Scientist: The target is a LysR family transcriptional regulator from an unclassified Pseudomonas: MSLSNLAALRFFNVAAQTQSFVKAAQLLNVTHGAVSRQVRLLEQSLGLELFERRNRAIFLNAAGHTLYQATAPLFEQLHRTIDQLKQHVQDGVRVVS

The starting binder is an antibody Fv, numbered sequentially along each chain: VH: DVQLQESGPSLVKPSQTLSLTCSVTGDSITRGYWSWIRKFPGNRLEYMGYVNYSGSTYYNPSLKSRISITRDTSKNQYYLDLNSVTTEDTATYYCANGLFNYWGQGTLVTVSA VL: DIVLTQSPATLSVTPGNSVSLSCRASQSDDDIVHWYQQKSHESPRLLIKATDTRDSGIPSRFSGSGSGTDFTLSINSVETEDFGMYFCQQDDDSPRTFGGGTKLEIK

Structure prediction before any mutation:
């Protein structure tokens, strides 16, 4: 998995959680267009659409649900691992500083 | 390798139904989205609609109730029916996947008396 | 519907020179514009996806840019095989719509 695919998967996961590119952009601190572009690039690389775009809204389709179910636990585990590493750094810094 | 091919009549009389078939090889129409697009004389392209992996459809409001897109998963084919045609429906008709990176060769359909 | 206005309608260029093709959207939305090339008696060919990303196998002389309502396809050092029609297409709202096209022809 390339680094570009990992970033696109992160954007996809937040868009899938919110079912809104606008809300995902807010959470990711990027533009609405950046989220939309990354999701479209992911769809193109997979050869499958992951959302339906209707009436200015997005809806996760069957392929999108499959991908979200597979990737969401991975991002959760990654977050937990990073937080645990920060706790160890925080404890060491607190002792010295 | 995904390939799409349109087939059907090249001449249709006004008020009749235009019916076309798209045959898909190299992928299953039970995955993704499967579209019809047409190109009018003068190079204007119009997205007509799709049928998706579950058989659900979307139709361009400009075609209102005249359009029907159906499929036969056992043949891996999907179909366009356009009712009550006029000479303004003369166009080259393309089938394409939902991401528009695979297109059929196109078929010219002329509507005339 | 989002209307895409392409300009110029026809662009004459000497091979080796560079050109830019314009696509303007009637609404400021997502920055999802795709570009297609269509030569005589052929189906459209995807060139640029998601505004600025070349599709697989597309020569590097093609590039895309833009945001908001203004999008550009650039061709550096035009080659004789590049002549034909170019269409932009928006993927921001239903129905999906195409621009009216720009014909690129030899000067």
């Amino acid at each position: 998995m390339s680094l570009s695919n990992l970033a696109a998967l992160r954007f996809f996961n937040v868009a899938a959680q919110t079912q809104s590119f606008v809300k995902a952009a807010q959470l990711l601190n990027v533009t609405h267009g950046a989220v939309s572009r990354q999701v479209r690039l992911l769809e193109q690389s997979l050869g499958l659409e992951l959302f339906e775009r209707r009436n200015r809204a997005i809806f996760l389709n069957a392929a999108g649900h499959t991908l979200y179910q597979a990737t969401a636990p991975l991002f959760e585990q990654l977050h937990r691992t990073i937080d645990q590493l920060k706790q160890h750094v925080q404890d060491g810094v607190r002792v010295v500083s | 390798d995904v390939q799409l091919q349109e087939s059907g009549p090249s001449l249709v009389k006004p008020s009749q139904t235009l019916s076309l078939t798209c045959s898909v090889t190299g992928d299953s129409i039970t995955r993704g989205y499967w579209s019809w697009i047409r190109k009018f004389p003068g190079n204007r392209l119009e997205y007509m609609g799709y049928v998706n992996y579950s058989g659900s459809t979307y139709y361009n409001p400009s075609l209102k109730s005249r359009i029907s897109i159906t499929r036969d998963t056992s043949k891996n084919q999907y179909y366009l029916d356009l009712n009550s045609v006029t000479t303004e429906d003369t166009a080259t008709y393309y089938c394409a996947n939902g991401l528009f990176n695979y297109w059929g060769q196109g078929t010219l359909v002329t509507v005339s008396a | 519907d989002i209307v895409l206005t392409q300009s110029p309608a026809t662009l004459s260029v000497t091979p080796g020179n560079s050109v830019s093709l314009s696509c303007r959207a009637s609404q400021s939305d997502d920055d999802i514009v795709h570009w297609y090339q269509q030569k005589s008696h052929e189906s459209p060919r995807l060139l640029i996806k998601a505004t600025d990303t070349r599709d697989s196998g597309i020569p590097s002389r093609f590039s895309g840019s833009g945001s908001g309502t203004d999008f550009t396809l650039s061709i550096n050092s035009v080659e004789t095989e590049d002549f034909g029609m170019y269409f932009c297409q928006q993927d921001d709202d239903s129905p999906r719509t195409f621009g009216g096209g720009t014909k690129l022809e030899i000067k």

How does it sit?

Colleague: Every structure here, and every gain, loss or tie in binding, is computed rather than measured. The light chain lies along the target's helical stretch from His32 to Gln44, with light Asp91 and Asp93 forming salt bridges to target Arg40 and Arg56. Heavy Leu99 nestles between target Glu43 and Glu49, while heavy Tyr33 and Tyr53 reach the patch around target Glu52, Asn61 and Ala62. This is our first template, the best design so far, on which variants are built.

Scientist: What happens with light Gln27Asp and Asp93Glu?

Colleague: That variant is expected to be a stronger binder, and becomes the template. Both positions give up their bonds to target Arg56, so the local contacts don't explain it. The gain may lie elsewhere: the heavy Leu99 backbone now hydrogen-bonds to target Gln44, and light Asp30 to target Thr31.

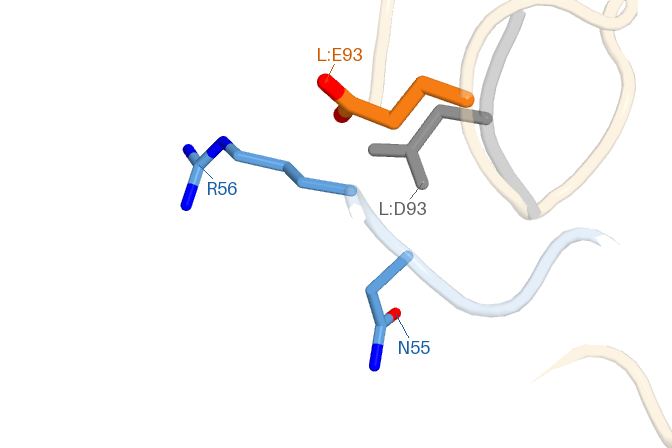
Light Asp93Glu is shown with the old side chain gray, the new one orange, and target Asn55 and Arg56 blue. In every panel, a dashed line is a polar contact in that particular model; a bond that most other predictions lack is treated as absent in the text.

Scientist: And heavy Tyr33Asn with Asn101Leu?

Colleague: A much weaker binder is expected, with no reliable placement on the target. Heavy Tyr33 packed against target Glu49 and hydrogen-bonded to Glu52 and Asn61, a span asparagine probably cannot cover. Heavy Asn101 only grazed target Gln44, though its mutation may contribute.

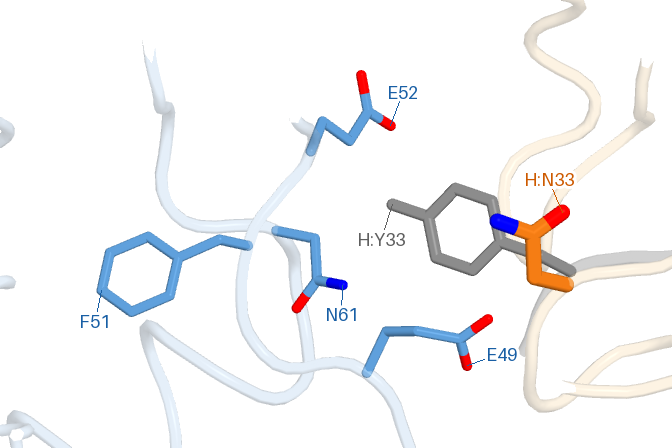
Heavy Tyr33Asn is overlaid on the template's pose beside target Glu49, Glu52 and Asn61.

Scientist: How about light Ile32Arg and Lys49Ser?

Colleague: This is expected to bind far more weakly, and its pose is uncertain. Light Ile32 lay against target Arg37 and Arg40, where another arginine would plausibly be repelled. Serine may also fall short of target Leu41 and Gln44, which light Lys49 touched.

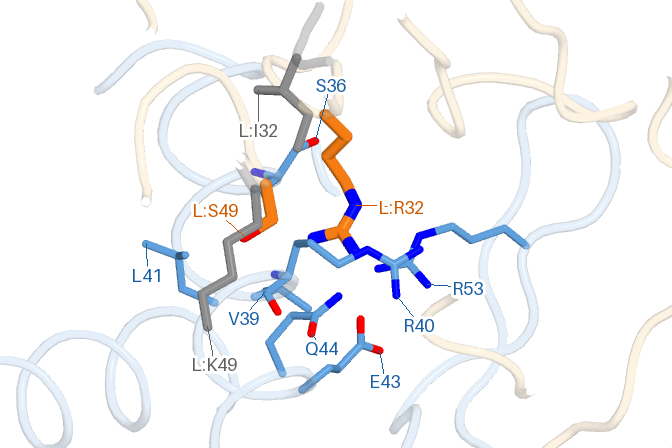
Light Ile32Arg and Lys49Ser are overlaid on the template's pose near target Ser36, Arg40, Leu41 and Gln44.

Scientist: What do heavy Gly98Asn and Leu99Glu do?

Colleague: They make a far weaker binder in the prediction, without a settled pose. Heavy Leu99 packed against target Glu43 and Glu49, so glutamate would put like charges together. Adding a side chain at heavy Gly98 could also distort the loop.

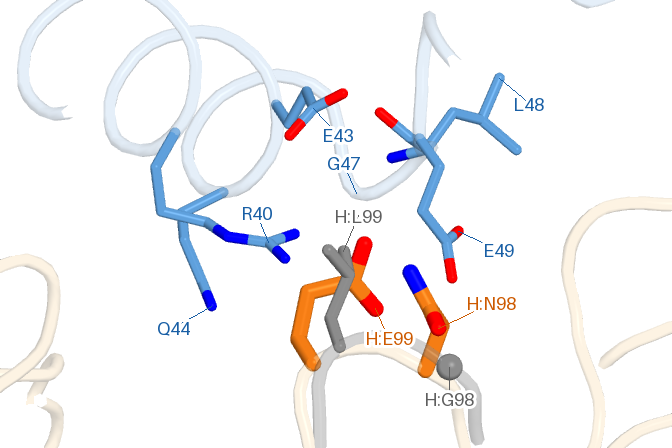
Heavy Gly98Asn and Leu99Glu are laid onto the template's pose by target Glu43, Gln44 and Glu49.

Scientist: Heavy Tyr53Trp with light Ala50Arg?

Colleague: Expect a much weaker binder, with no dependable structure. Heavy Tyr53 hydrogen-bonded to the target Ala62 backbone, which tryptophan may be unable to reproduce. Light Ala50 sat against target Arg37 and Leu41, probably a poor place for a long, positive side chain.

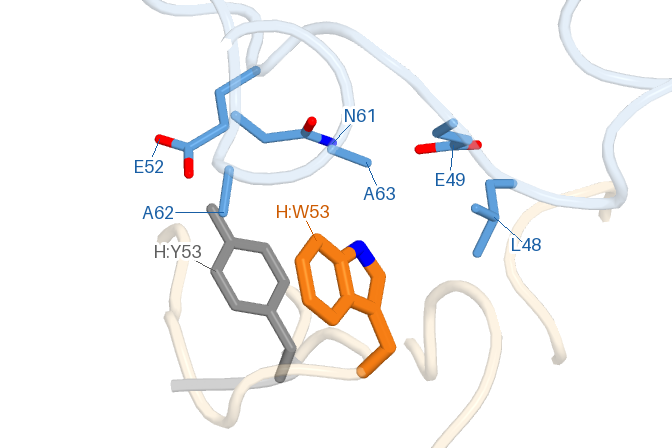
Heavy Tyr53Trp appears with target Glu52, Asn61 and Ala62.

Scientist: What about light His34Gln, Asp92Tyr and Glu93Asp?

Colleague: Together they are expected to give a stronger binder, and all carry forward. The restored light Asp93 regains its salt bridge to target Arg56. Light Tyr92 packs against target His32, whereas the aspartate only brushed Ser36, and light Gln34 eases away from target Arg40. The bridge and ring contact are plausible contributors, but neither is isolated.

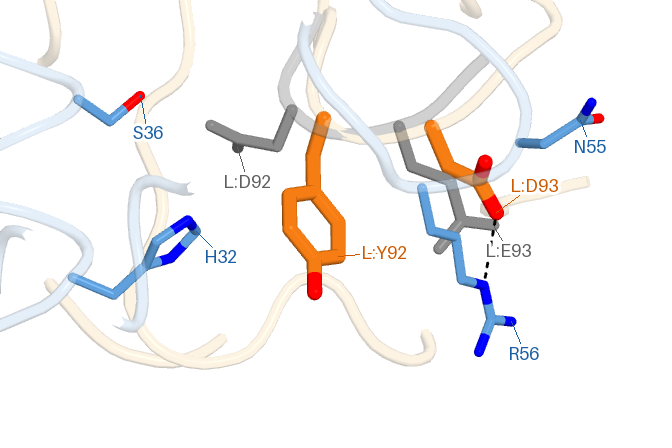
Light Glu93Asp and Asp92Tyr are drawn with target His32, Ser36 and Arg56.

Scientist: Suppose we combine heavy Tyr53Pro with light Thr53Ile and Asp93Gln.

Colleague: Predicted binding is much weaker. Proline loses the hold on target Asn61 and Ala62, and neutral glutamine loses the bridge to target Arg56. Light Ile53 reaches target Arg37 as well as Leu41, apparently without compensating.

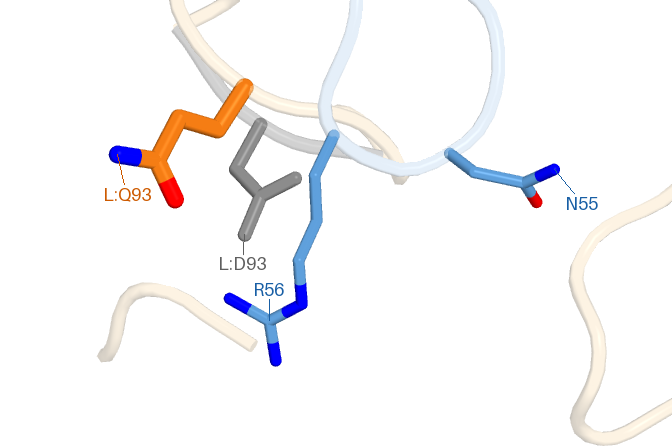
Light Asp93Gln is shown beside target Asn55 and Arg56.

Scientist: And light Lys49Ala with Ser94Asp?

Colleague: That is expected to be a weaker binder. Alanine gives up target Leu41 and hardly reaches Gln44, while aspartate loses serine's hydrogen bond to the target Arg53 backbone. This pair alone cannot tell us which loss matters.

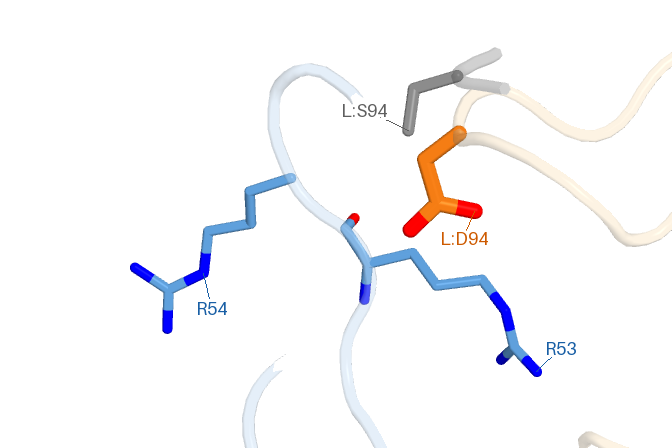
Light Ser94Asp appears near target Arg53 and Arg54.

Scientist: How does heavy Leu99Val fare with light Asp27Tyr and Ala50Val?

Colleague: It comes out as a far weaker predicted binder, with no trustworthy pose. Valine may be too short to replace heavy Leu99 across target Arg40 to Glu49, yet too bulky where light Ala50 met the target helix. Light Asp27 had little contact to lose.

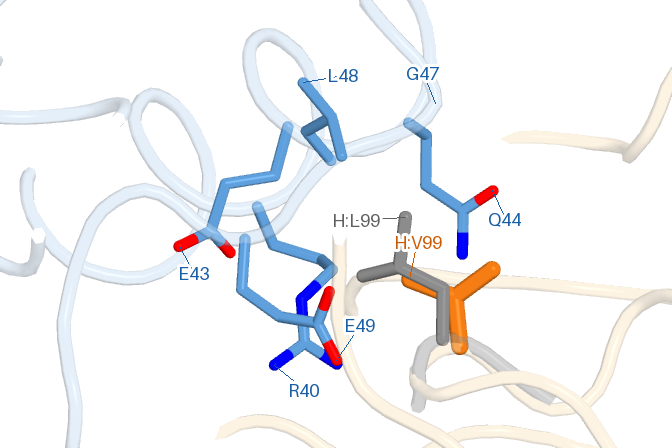
Heavy Leu99Val is superimposed on the template's pose among target Arg40, Glu43, Leu48 and Glu49.

Scientist: What of heavy Arg31Asp and Leu99Phe, plus light Asp31Leu?

Colleague: A much weaker binder is expected, and its placement is unresolved. Phenylalanine keeps heavy position 99 hydrophobic but may be the wrong shape. Leucine cannot make light Asp31's hydrogen bond to target Ser36. Heavy Arg31 merely skimmed target Leu48, though reversing its charge could matter too.

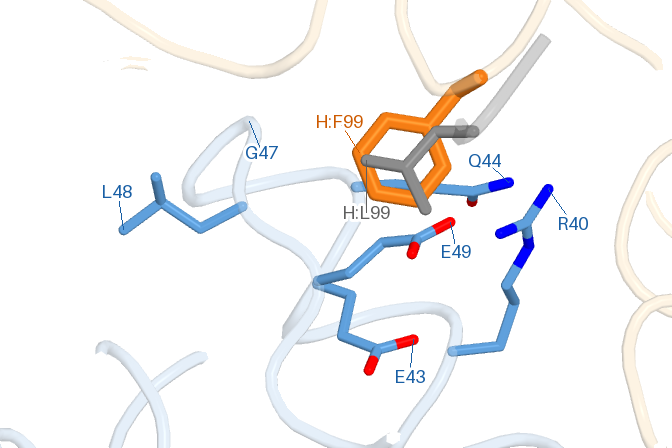
Heavy Leu99Phe is drawn among target Arg40, Gln44, Leu48 and Glu49.

Scientist: Take heavy Tyr53Trp with light Asp31Ile and Tyr92Val.

Colleague: That variant is expected to bind far more weakly, again lacking a credible pose. Light Asp31 and Tyr92 both leaned on target His32, and heavy Tyr53 on target Asn61 and Ala62, so the mutations probably disturb separate patches at once.

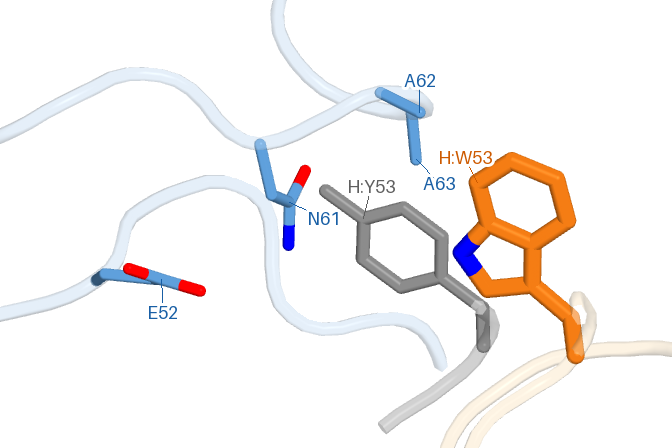
Heavy Tyr53Trp is shown by target Asn61, Ala62 and Ala63.

Scientist: Light Asp91Ser and Ser94Asp?

Colleague: Binding is expected to stay about the same, so the template stands. The salt bridge to target Arg40 and the hydrogen bond to the target Arg53 backbone both go. Light Arg96, however, gains a bridge to target Glu49, which may offset them.

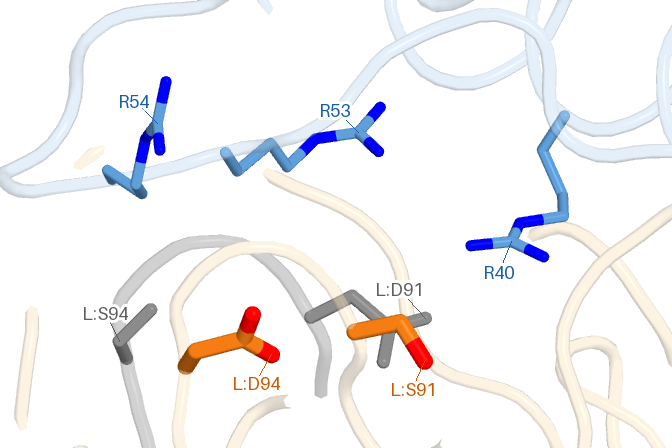
Light Asp91Ser and Ser94Asp appear with target Arg40, Arg53 and Arg54.

Scientist: What if light Asp91Ser comes with Lys49Ala instead?

Colleague: The prediction is a comparable binder, and neither mutation is kept. Target Arg40 loses its bridge but picks up packing from light Gln34 and a hydrogen bond from the heavy Leu99 backbone. Light Ala49 still meets target Gln44. The bridge therefore seems replaceable.

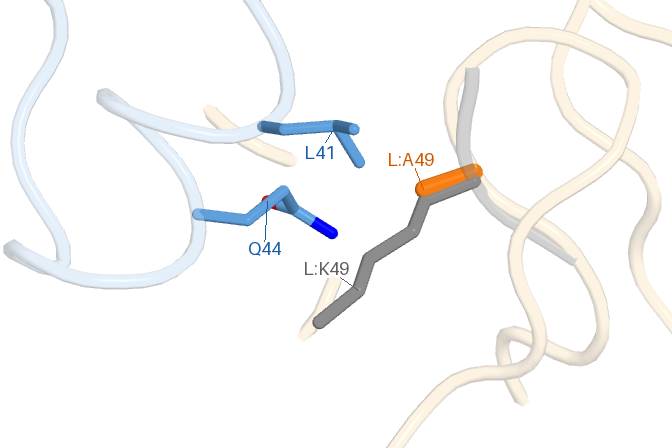
Light Lys49Ala is drawn beside target Leu41 and Gln44.

Scientist: And heavy Tyr53Ile with light Asp93Glu?

Colleague: It is expected to be a much weaker binder, with no clear pose. Isoleucine has no hydroxyl to offer the target Ala62 backbone, and glutamate may misalign with target Arg56. Since light Glu93 was tolerated earlier, suspicion falls more on losing the tyrosine.

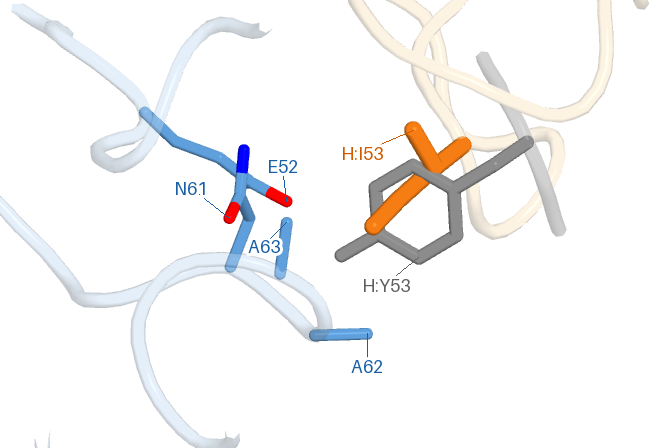
Heavy Tyr53Ile appears near target Glu52, Asn61 and Ala62.

Scientist: How about light Asp27Trp and Lys49Ala?

Colleague: A stronger binder is expected, and this becomes the template. Light Asp27 only grazed target Arg56, and tryptophan finds no lasting contact. Alanine keeps target Gln44 but releases Leu41. That explains little, so the benefit may be indirect: heavy Tyr50 now hydrogen-bonds to target Glu52, the heavy Leu99 backbone bonds to target Arg40, and light Asp29 rests against target His32.

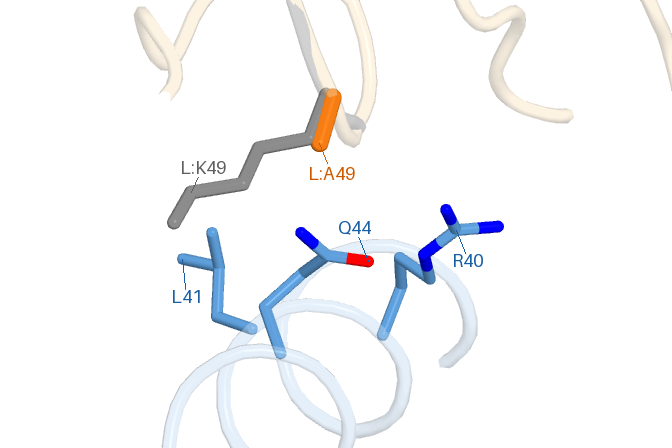
Light Lys49Ala is shown with target Arg40, Leu41 and Gln44.

Scientist: What follows from light Ser94Asp and Arg96Lys?

Colleague: We should expect a weaker binder. Light position 94 shifts its hydrogen bond from the backbone of target Arg53 to that of Asn55, and light Asp93 loses its bond to the target Arg56 backbone. Lysine avoids light Arg96's close approach to the positive target Arg40, but any relief seems insufficient.

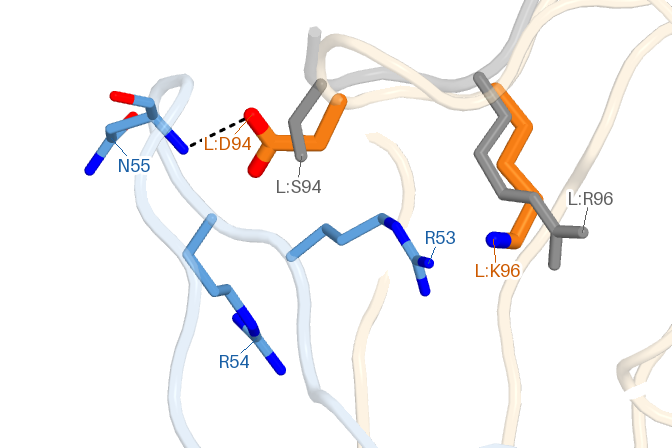
Light Ser94Asp and Arg96Lys are drawn near target Arg53, Arg54 and Asn55.

Scientist: Light Asp91Pro and Tyr92Asp?

Colleague: This pair is expected to weaken binding. Proline removes the bridge to target Arg40 and may constrain the loop. Light Asp92 gains a bridge to target Arg53 and a hydrogen bond to Ser36, but forfeits the ring's packing against target His32 and Arg56.

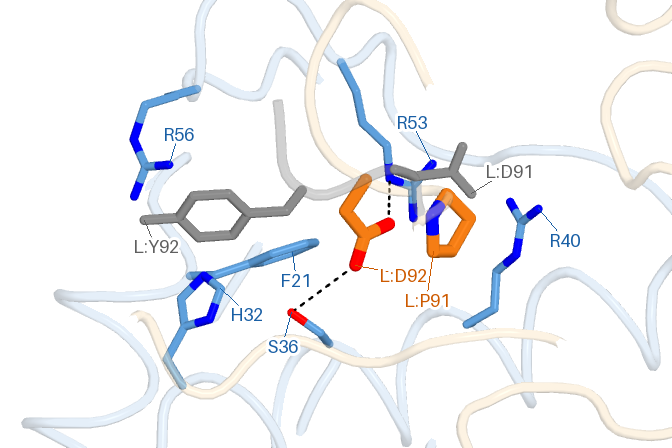
Light Asp91Pro and Tyr92Asp appear among target His32, Ser36, Arg40, Arg53 and Arg56.

Scientist: And heavy Tyr33Ser with Gly98Ile?

Colleague: The result is expected to be a far weaker binder. Serine keeps none of the tyrosine's contacts with target Glu49, Glu52 and Asn61. Heavy Ile98 now presses against target Glu49, while heavy Leu99 loses target Leu48 and Glu49, suggesting that the new bulk displaces its neighbor.

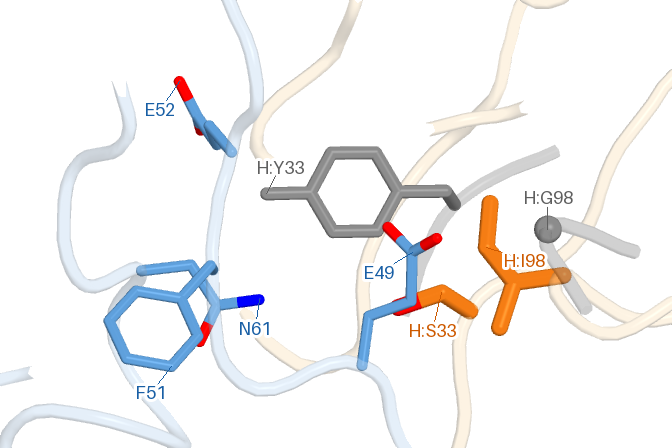
Heavy Tyr33Ser and Gly98Ile are shown with target Glu49, Glu52 and Asn61.

Scientist: Which design is best overall?

Colleague: The one carrying light Gln27Trp, His34Gln, Lys49Ala and Asp92Tyr, with the heavy chain unchanged. It is expected to be a much stronger binder than the start, and its interface is confidently modelled: VH: DVQLQESGPSLVKPSQTLSLTCSVTGDSITRGYWSWIRKFPGNRLEYMGYVNYSGSTYYNPSLKSRISITRDTSKNQYYLDLNSVTTEDTATYYCANGLFNYWGQGTLVTVSA VL: DIVLTQSPATLSVTPGNSVSLSCRASWSDDDIVQWYQQKSHESPRLLIAATDTRDSGIPSRFSGSGSGTDFTLSINSVETEDFGMYFCQQDYDSPRTFGGGTKLEIK

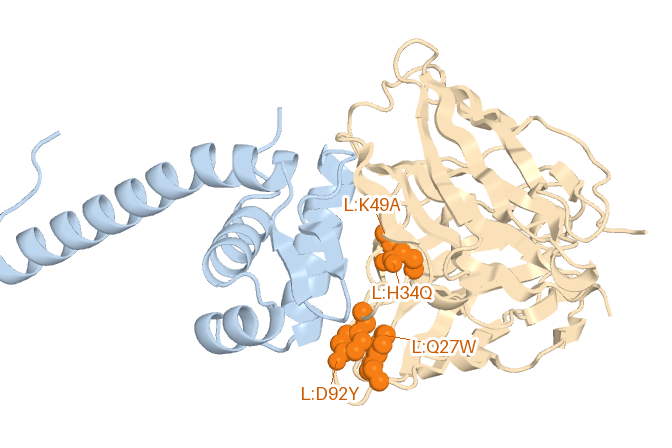
The whole final complex has the target in pale blue, the binder in pale orange, and side chains that differ from the start as orange spheres.

Scientist: So what does this target want from a binder?

Colleague: The predictions favor tyrosines at heavy 33 and 53, combining packing with hydrogen bonds around target Glu52, Asn61 and Ala62, and leucine at heavy 99, fitted against the helix end and following loop. On the light chain, they favor nonpolar Ile32 and small Ala50 against the helix, polar Asp31 by target Ser36, aromatic Tyr92 by target His32, acidic Asp93 at target Arg56, and Ser94 at the target Arg53 backbone. Light Trp27, Gln34 and Ala49 belong to the favored combination, while the light Asp91 bridge appears negotiable.

They argue against replacing those heavy-chain anchors, enlarging heavy Gly98, or putting arginine against the already positive face of the helix. Because the mutations always came in groups, each preference for a single position remains an inference.